Reshaping a nanobody loop against the competence protein ComK

The target is ComK from Staphylococcus, a competence protein, shown here as a sequence that may be one domain of it. In related bacteria, ComK is known as a transcription factor that switches on the genes for DNA uptake. The binder is a nanobody, a single antibody domain that reaches its target mainly through three loops, CDR1 to CDR3. Binder residues are numbered straight along the chain, not by an antibody scheme.

Target: MKVFLESRHLSLTLQTKQAKHLLKIRKLVPIFINSDITLFPIKPQRSPIQYYINAIPITGLKSKGTQTIIYFENATYITVNAPYLFIHKKWQESLTLSHHST
Starting nanobody: QVKLQESGGGLVQPGESLTLSCAVSVRLSPFNTLGWYRQAPGKQREMVASIDNSGKTDYLDSVKGRFTVSRDNTKNTVKLQMNSLKPEDTAIYYCNALQKGPYYIPFYWGQGTQVTVSS

The two are predicted to dock like this:
């Protein structure tokens, strides 16, 4: 993520510090980029894949056992190895950050 | 699905060279950034080198001029040439791939390969 943000001339340290203060959280902190993009991290256990999810185009969530289905615009979706309540919390944190930052 | 496998690690003397290779199970063209991270015992994982789609490279300051990252789109491999190795370069080295999508960004990681530079 740091390299990705630096390629866009953004500071991960600054973005993270501001979001931690606003959201009162210490880890897995959402990242504001612009009005169309606010990313939240998920770190599935025992997975070689880490995802950053754009909260802005999310249209809904569905629980699937221990997994969550994340729906986006245009009938696009992804299934992630994370509990529904965790994803819902990260989605709401990201919307709060986006609203505050725009 | 997407799998990254590192190889080429080992034990070397100070001043020696190693070449790390990362085999990617798919074509490289979808990935915006490919690179190498390392983690020494008791330390956080840090970026060592990256290469983007345009061939632009970036390096950790302490390895600049000694390490070279490259990609081979024909063989679906990413390489790290490590020259003038120092004991401080001792770590597990991880291959990393980032694919930008419109709604989410998957970051793919390899299992790592150990590099040990004797003191």
């Amino acid at each position: 993520m740091k390299v990705f943000l630096e390629s866009r001339h953004l500071s991960l340290t600054l973005q993270t510090k501001q979001a931690k203060h606003l959201l009162k959280i210490r880890k897995l902190v959402p990242i504001f980029i612009n009005s169309d993009i606010t990313l939240f991290p998920i770190k599935p256990q025992r997975s070689p894949i880490q995802y950053y999810i754009n909260a802005i185009p999310i249209t809904g969530l569905k629980s699937k056992g221990t997994q969550t289905i994340i729906y986006f615009e245009n009938a696009t979706y992804i299934t992630v190895n994370a509990p529904y309540l965790f994803i819902h919390k990260k989605w709401q944190e990201s919307l709060t950050l986006s609203h505050h930052s725009t | 699905q997407v799998k990254l496998q590192e190889s080429g690690g080992g034990l070397v003397q100070p001043g020696e060279s190693l070449t790390l290779s990362c085999a990617v199970s798919v074509r490289l063209s979808p990935f915006n950034t490919l690179g190498w991270y390392r983690q020494a015992p008791g330390k956080q994982r840090e970026m060592v080198a990256s290469i983007d789609n345009s061939g632009k490279t970036d390096y950790l300051d302490s390895v600049k001029g000694r390490f070279t990252v490259s990609r081979d789109n024909t063989k679906n491999t990413v390489k790290l040439q490590m020259n003038s190795l120092k004991p401080e370069d001792t770590a597990i080295y991880y291959c990393n791939a980032l694919q930008k999508g419109p709604y989410y960004i998957p970051f793919y990681w390899g299992q790592g390969t150990q590099v040990t530079v004797s003191s």

Both the structures and the changes in binding described here are computed by a model; none of them has been measured.

How does the starting design sit? Its long CDR3 lies along a strand of the target, with the backbones of Tyr103, Ile105, Phe107 and Trp109 hydrogen-bonded to those of target Asn54, Tyr52, Gln50 and Pro48. Between these anchors, side chains cover a largely greasy surface. Tyr104 rests on target Tyr51, Ile53, Phe72 and Ile78, Ile105 on Phe4, Pro106 on Tyr51, and Tyr108 on Ile49. Tyr103 reaches Pro57, Phe72, Glu73 and Thr76. At the edge, Leu98 and Lys100 meet Phe4 in a target helix, and framework residue Met47 meets Val3. Two spots look less comfortable: Asp58 in CDR2 is near target Glu6, and Lys100 is near target Arg8, each a meeting of like charges.

1. What happens when D58T, in CDR2, and K100R, in CDR3, are made together? The modelled interaction gets much weaker, and the baseline stays as it is. Asp58 sits near target Glu6, so threonine removes a repulsion, while arginine keeps the positive charge that Lys100 holds near target Arg8. Neither change accounts for so large a loss. The model no longer settles on a reliable placement, so new contacts cannot be read, and the two edits cannot be judged apart.

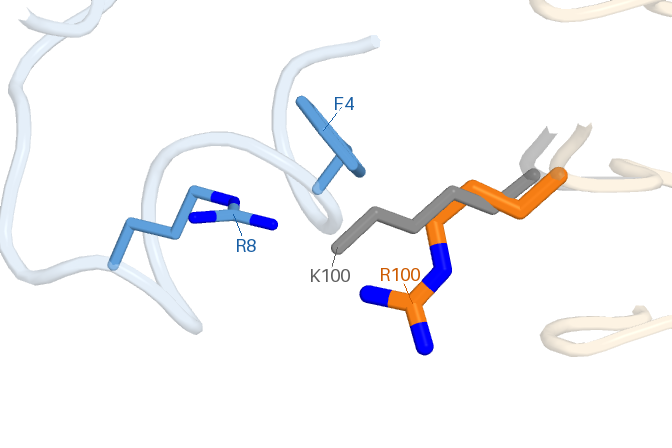
K100R in close-up with target residues Phe4 and Arg8; the old side chain is gray, the new one orange and the target's residues blue. Dashes in these pictures mark polar contacts in a single prediction; the description keeps to bonds found in a majority of the models.

2. Can a greasy side chain without a ring replace the tyrosine near the end of CDR3, as in Y108L? By the model, this variant is far less likely to bind, and Tyr108 is kept. In the baseline, Tyr108 lies against target Ile49, in the strand that CDR3 follows. Leucine is also hydrophobic but smaller and not aromatic, which may leave that contact poorly filled. No dependable arrangement emerges for the variant, so the contact leucine would make is unknown.

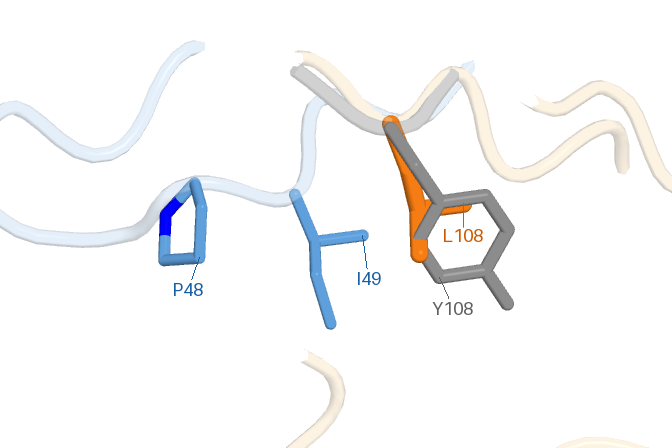
Y108L in close-up, with target residues Pro48 and Ile49.

3. How does the top of the CDR3 stretch respond to a negative charge, Y103E? The modelled interaction becomes much weaker, so the edit is dropped. Tyr103 covers target Pro57, Phe72, Glu73 and Thr76, while its backbone bonds to that of Asn54. Glutamate gives up the aromatic ring and brings a negative charge to a place where target Glu73 is already negative. Repulsion and lost packing are both plausible causes, though the model offers no trustworthy pose in which to check them.

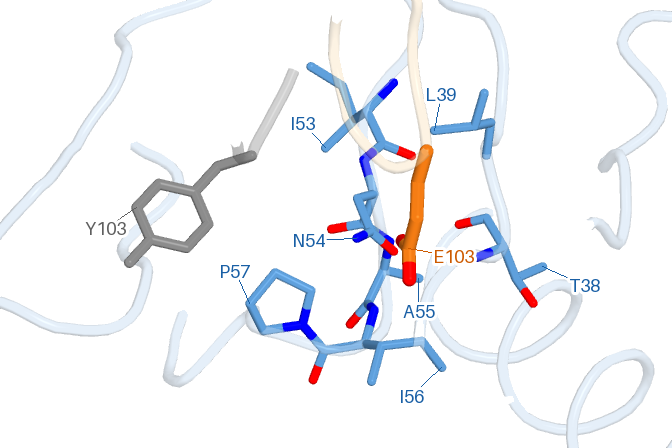
Y103E laid onto the earlier design's pose, with target residues Thr38, Leu39, Ile53, Asn54, Ala55, Ile56 and Pro57.

4. Does a branched side chain fare differently at the position facing target Ile49, in Y108I? This variant is less likely to bind, by the model, with a plain loss rather than a large one; the baseline is unchanged. Like leucine, isoleucine is hydrophobic but lacks the tyrosine's ring and polar tip. Losing the larger aromatic surface against Ile49 may again be the cost. Why isoleucine is penalized less than leucine is not something the contacts can show, since neither variant gives a firm pose.

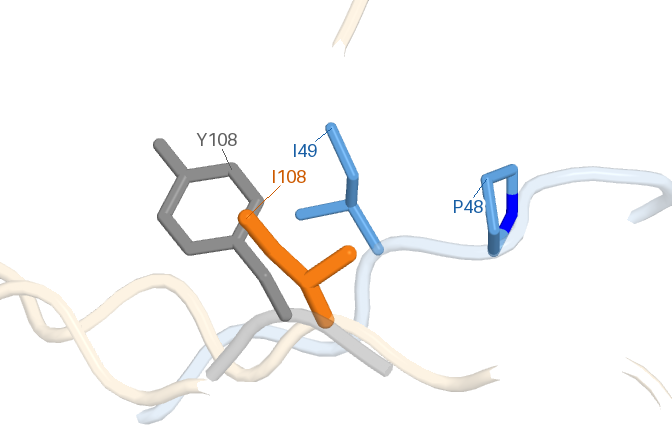
Y108I in close-up, with target residues Pro48 and Ile49.

5. What do K100G and Y104P do to CDR3 when they arrive together? The modelled interaction weakens greatly, and neither edit is carried forward. Lys100 had rested on target Phe4, and Tyr104 had covered Tyr51, Ile53, Phe72 and Ile78. Glycine has no side chain to offer Phe4, and proline is much smaller than tyrosine and has no aromatic ring, so a loss of packing is a reasonable inference. How much each edit contributes stays open, and the binding arrangement is itself uncertain.

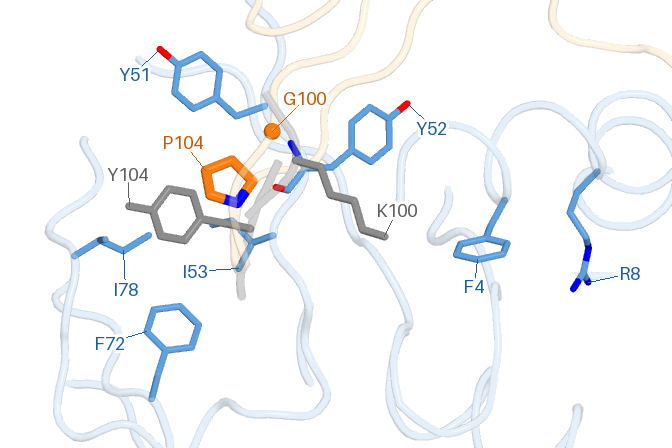
Y104P and K100G in close-up, with target residues Phe4, Arg8, Tyr51, Tyr52, Ile53, Phe72 and Ile78.

6. Is one ring as good as another, when Y104H and F107Y are combined? Not in this pairing: the model predicts a much weaker interaction, and the baseline keeps Tyr104 and Phe107. Tyr104 sits over the greasy patch of target Tyr51, Ile53, Phe72 and Ile78, where histidine offers a smaller, more polar ring. Phe107 packs on target Met1, Gln50 and Tyr52, and tyrosine adds a hydroxyl there. The histidine may suit its greasy surroundings poorly, but the result belongs to the pair, and no clear pose is available to divide it.

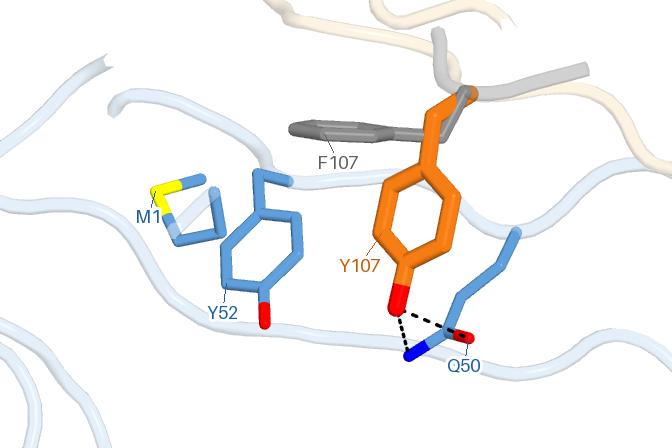
F107Y in close-up, with target residues Met1, Gln50 and Tyr52.

7. What if position 107 gives up its ring altogether, in F107Q? The modelled interaction gets plainly stronger, and F107Q joins the baseline. The phenylalanine's packing on target Met1, Gln50 and Tyr52 disappears, yet the backbone bond to Gln50 remains. Nearby, the binder's Trp109 gains a hydrogen bond to Gln50 and packs against it. A polar side chain may simply suit this part of the surface better than a greasy one, with the new Trp109 contacts making up for the packing that is lost.

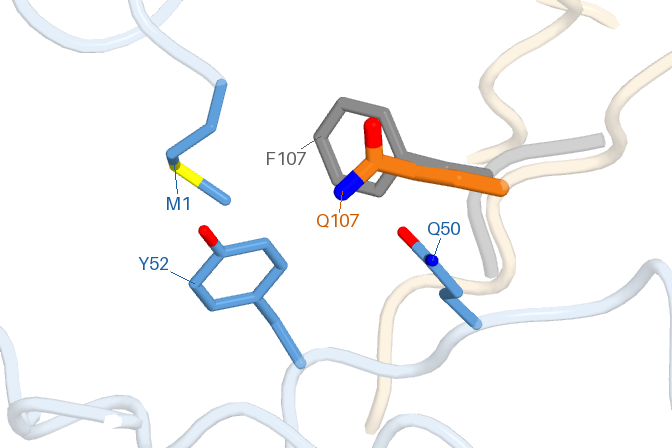
F107Q in close-up, with target residues Met1, Gln50 and Tyr52.

8. With Gln107 now in place, what follows from S50G in CDR2 and Y103A in CDR3? Binding is predicted to be much weaker, and both edits are left behind. Ser50 makes only slight contact with target Val3, so it has little to lose. Tyr103 has far more at stake: its side chain covers target Pro57, Phe72, Glu73 and Thr76. Alanine's small side chain cannot cover that area, which is the likelier source of trouble, but this variant does not separate the edits or yield a pose to rely on.

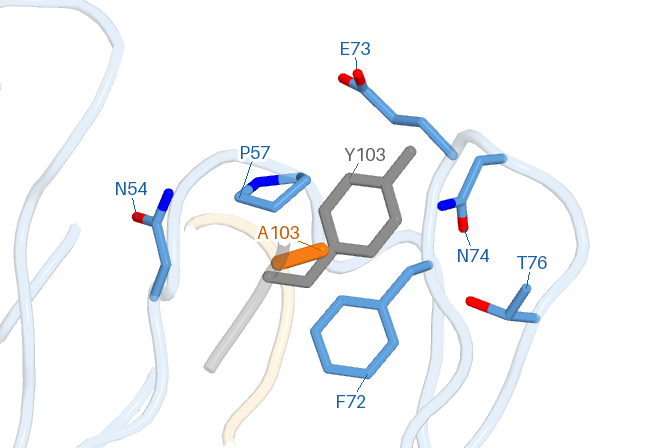
Y103A in close-up, with target residues Asn54, Pro57, Phe72, Glu73, Asn74 and Thr76.

9. How does the loop take P106I and Q107N, two edits side by side? The modelled interaction is much weaker, and the baseline does not move. Here the nanobody is placed differently on the target. Ile106 now packs on target Tyr71 instead of Tyr51. Asn107 bonds through its backbone to Thr59 instead of Gln50, and its side chain also bonds to the Thr59 backbone. These new contacts evidently do not make up for the old arrangement in the model, but which edit causes the shift cannot be told.

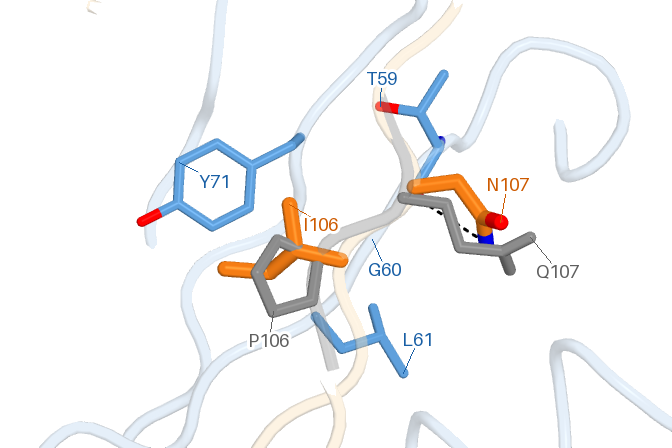
Q107N and P106I, with the old binder laid onto the new pose and target residues Thr59, Gly60, Leu61 and Tyr71.

10. Can the greasy middle of CDR3 be rebuilt with Y104W and P106V? This variant is plainly more likely to bind, by the model, and both edits enter the baseline beside Gln107. Trp104 still packs on target Ile53, Phe72 and Ile78, though no longer on Tyr51. Val106 holds the contact with Tyr51 that Pro106 had. Tyr103 loses its touch on Thr76, so the gain is not a matter of more contacts everywhere. Tryptophan's larger aromatic surface may fit the hydrophobic patch well, but the pair shares the credit.

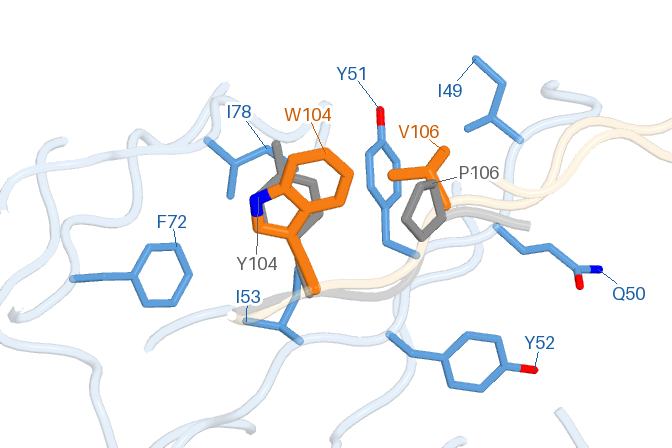
Y104W and P106V in close-up, with target residues Ile49, Gln50, Tyr51, Tyr52, Ile53, Phe72 and Ile78.

11. How much side chain does position 106 need, if V106A trims the valine? The modelled interaction becomes plainly weaker, so Val106 stays. Alanine still touches target Tyr51, as valine did, but it is smaller and probably covers less of that ring. Further along the loop, the binder's Trp109 also loses its packing on target Pro48. The main contact survives in name, then, while the predicted binding suffers.

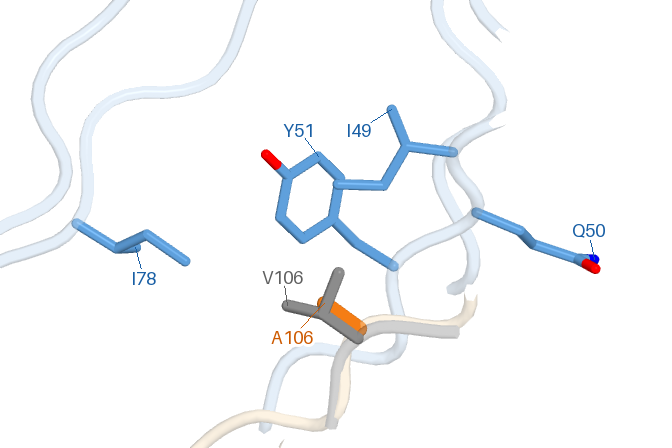
V106A in close-up, with target residues Ile49, Gln50, Tyr51 and Ile78.

12. What does Y103A do alone, with Trp104, Val106 and Gln107 around it? The predicted interaction is much weaker, and Tyr103 is retained. This time the pose can be read. The backbone bond to target Asn54 survives, and alanine still packs on Phe72, but the tyrosine's contacts with Pro57, Glu73 and Asn74 are gone. Lost side-chain coverage is therefore the natural explanation: at this position, the backbone bond does not seem to be enough.

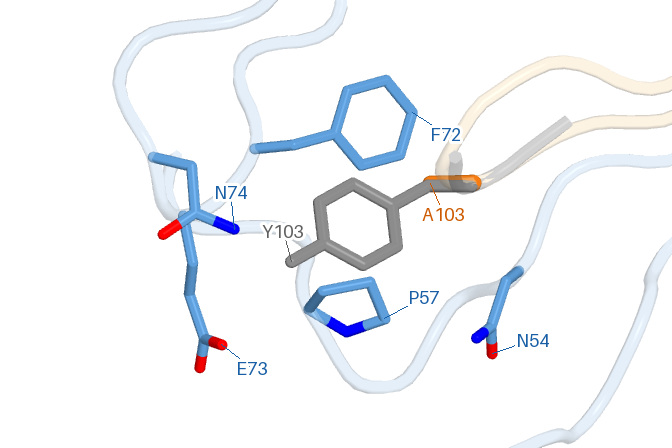
Y103A in close-up, with target residues Asn54, Pro57, Phe72, Glu73 and Asn74.

13. What changes when G101L and Y103F are made together, the second removing only a hydroxyl? By the model, binding becomes plainly stronger, and both edits are carried forward. Phe103 keeps the backbone bond to target Asn54 and the packing on Pro57, Phe72 and Glu73, while Thr76 takes the place of Asn74 among its contacts. Trp104 gains packing on Thr76 too. Leu101 has no steady contact with the target, nor did Gly101, so any benefit from it would have to be indirect. The ring evidently works here without its hydroxyl, but the improvement belongs to both edits.

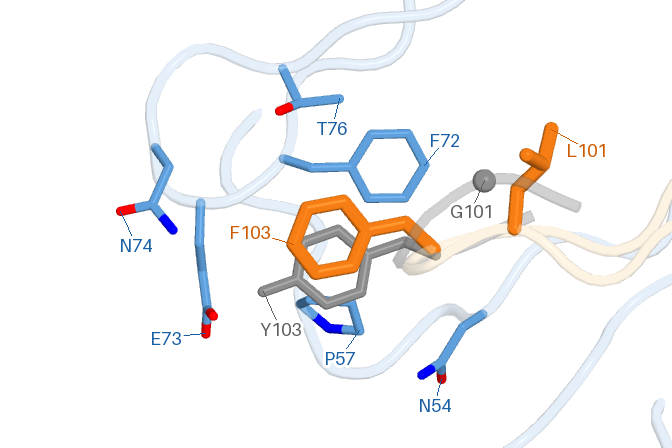
Y103F and G101L in close-up, with target residues Asn54, Pro57, Phe72, Glu73, Asn74 and Thr76.

14. Can CDR3 carry charge in its lower half, with I105D and Y108K? The modelled interaction weakens greatly, and the baseline is kept. Ile105 packs on target Met1, Phe4 and Tyr52, while Tyr108 packs on Ile49. Both edits put a charged side chain against mostly hydrophobic neighbors, an exchange that is likely to be costly. With no settled pose, the share of each remains unknown.

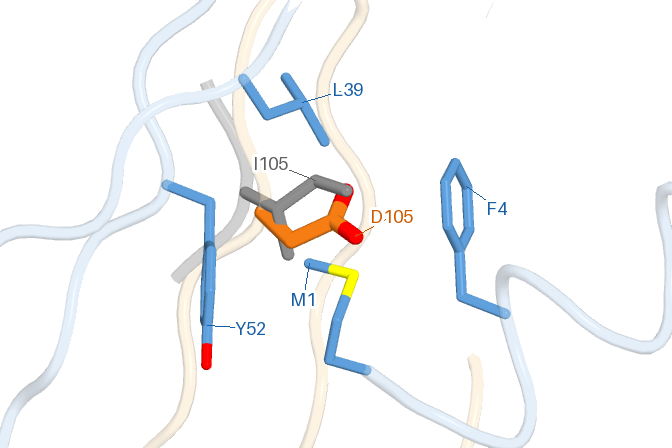
I105D laid onto the earlier design's pose, with target residues Met1, Phe4, Leu39 and Tyr52.

15. Would a large aromatic side chain do more than valine against target Tyr51, in V106Y? The model says no: this variant is far less likely to bind, and Val106 remains. Two rings might be expected to stack, but tyrosine is much bulkier than valine and may not fit the space available. That is only an inference, because the complex has no well-defined arrangement after the edit.

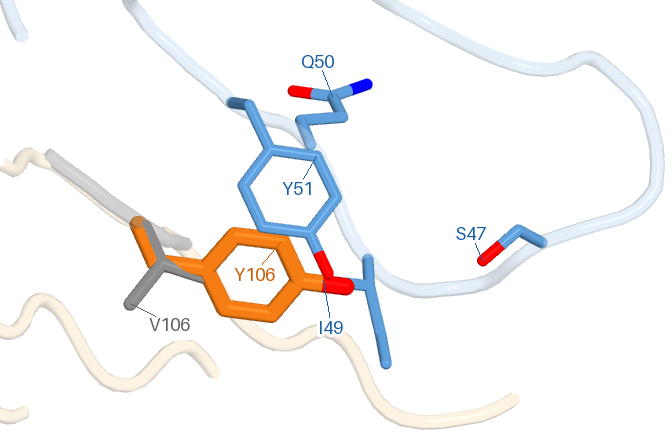
V106Y laid onto the earlier design's pose, with target residues Ser47, Ile49, Gln50 and Tyr51.

16. What does a long, positively charged side chain do in the middle of the loop, in I105R? Predicted binding is much weaker, and the baseline holds. Ile105 fills a greasy site formed by target Met1, Phe4 and Tyr52, and its backbone bonds to that of Tyr52. Arginine is larger and charged, so burying it among these residues probably costs more than it returns. Here a single edit is enough for the model to lose its confident placement.

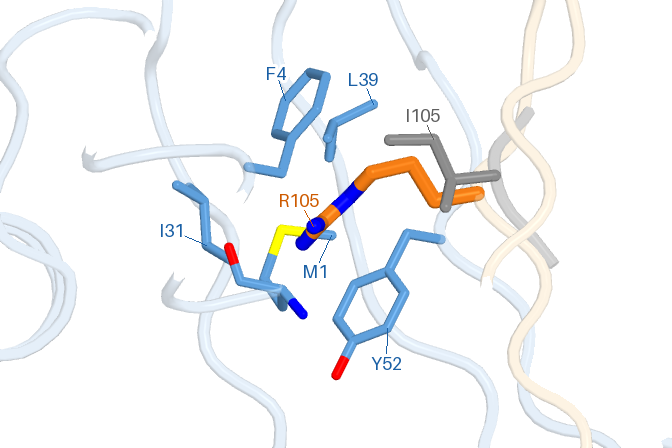
I105R laid onto the earlier design's pose, with target residues Met1, Phe4, Ile31, Leu39 and Tyr52.

17. Do smaller, polar but uncharged side chains serve any better, in F103N with I105T? The modelled interaction again becomes much weaker, and neither edit is adopted. Phe103 had packed on target Pro57, Phe72, Glu73 and Thr76, and Ile105 on Met1, Phe4 and Tyr52. Asparagine and threonine both offer less hydrophobic surface, which may undo two greasy contacts at once. The pair cannot be split, and the resulting pose is unclear.

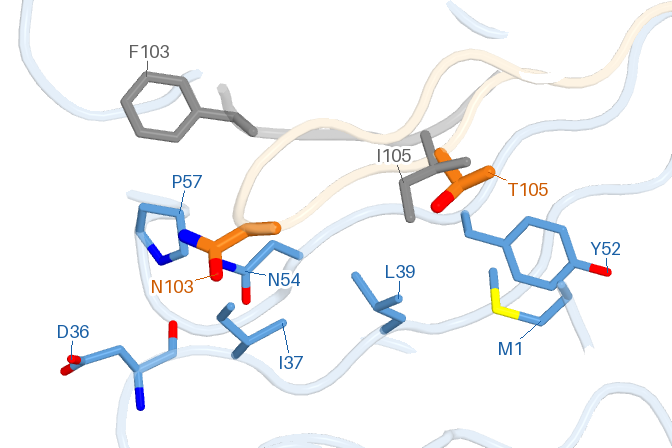
F103N and I105T laid onto the earlier design's pose, with target residues Met1, Asp36, Ile37, Leu39, Tyr52, Asn54 and Pro57.

Which design stands best at the end? It is the baseline carrying G101L, Y103F, Y104W, P106V and F107Q, and its modelled interaction is far stronger than that of the starting nanobody.

Final nanobody: QVKLQESGGGLVQPGESLTLSCAVSVRLSPFNTLGWYRQAPGKQREMVASIDNSGKTDYLDSVKGRFTVSRDNTKNTVKLQMNSLKPEDTAIYYCNALQKLPFWIVQYWGQGTQVTVSS

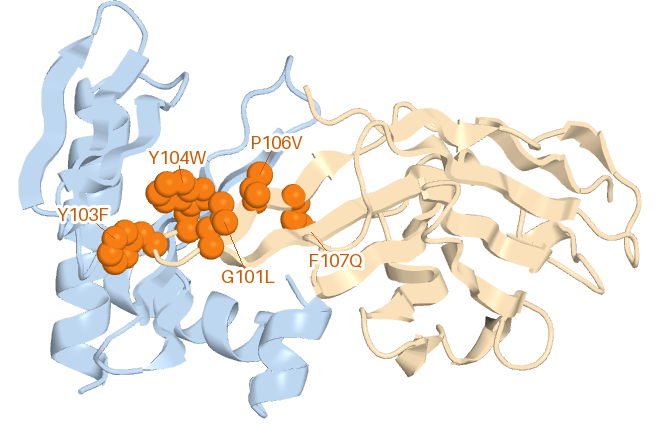
The whole final complex, with the target pale blue, the binder pale orange, and the side chains that differ from the start shown as orange spheres.

What does this target want from a binder? The predictions favor a CDR3 that runs along the target strand from Ile49 to Asn54, bonded backbone to backbone, with side chains matched to each site. Those bonds are not sufficient alone, as Y103A shows.

Position 103 favors an aromatic ring over target Pro57, Phe72 and Glu73. Alanine and glutamate each fail there alone, and asparagine fails in company. Phenylalanine does well, although it arrived with G101L. Position 104 faces target Ile53, Phe72 and Ile78 and seems to favor a large aromatic side chain; tryptophan came in with P106V, and the losses with histidine and proline were also shared with other edits.

Position 105 needs a hydrophobic side chain among target Met1, Phe4 and Tyr52. Arginine is heavily penalized alone, and the variants with aspartate or threonine point the same way less cleanly. Position 106 favors the middle size of valine against target Tyr51, since alanine is weaker and tyrosine much weaker.

Position 107 favors glutamine over phenylalanine beside target Gln50. That is not a license for any polar residue, because the variant with asparagine, which also changed position 106, shifts the whole pose. Position 108 favors tyrosine on target Ile49, as leucine and isoleucine both lose by themselves.

At the edge, the lesson is weaker. Asp58 and Lys100 remain in the final design, and replacements there were tried only in combinations, so the like charge between Asp58 and target Glu6 is an open question, not a proven flaw. Above all, the predictions advise against placing charge in the greasy center of CDR3, and against trimming its side chains or overfilling the space at 106.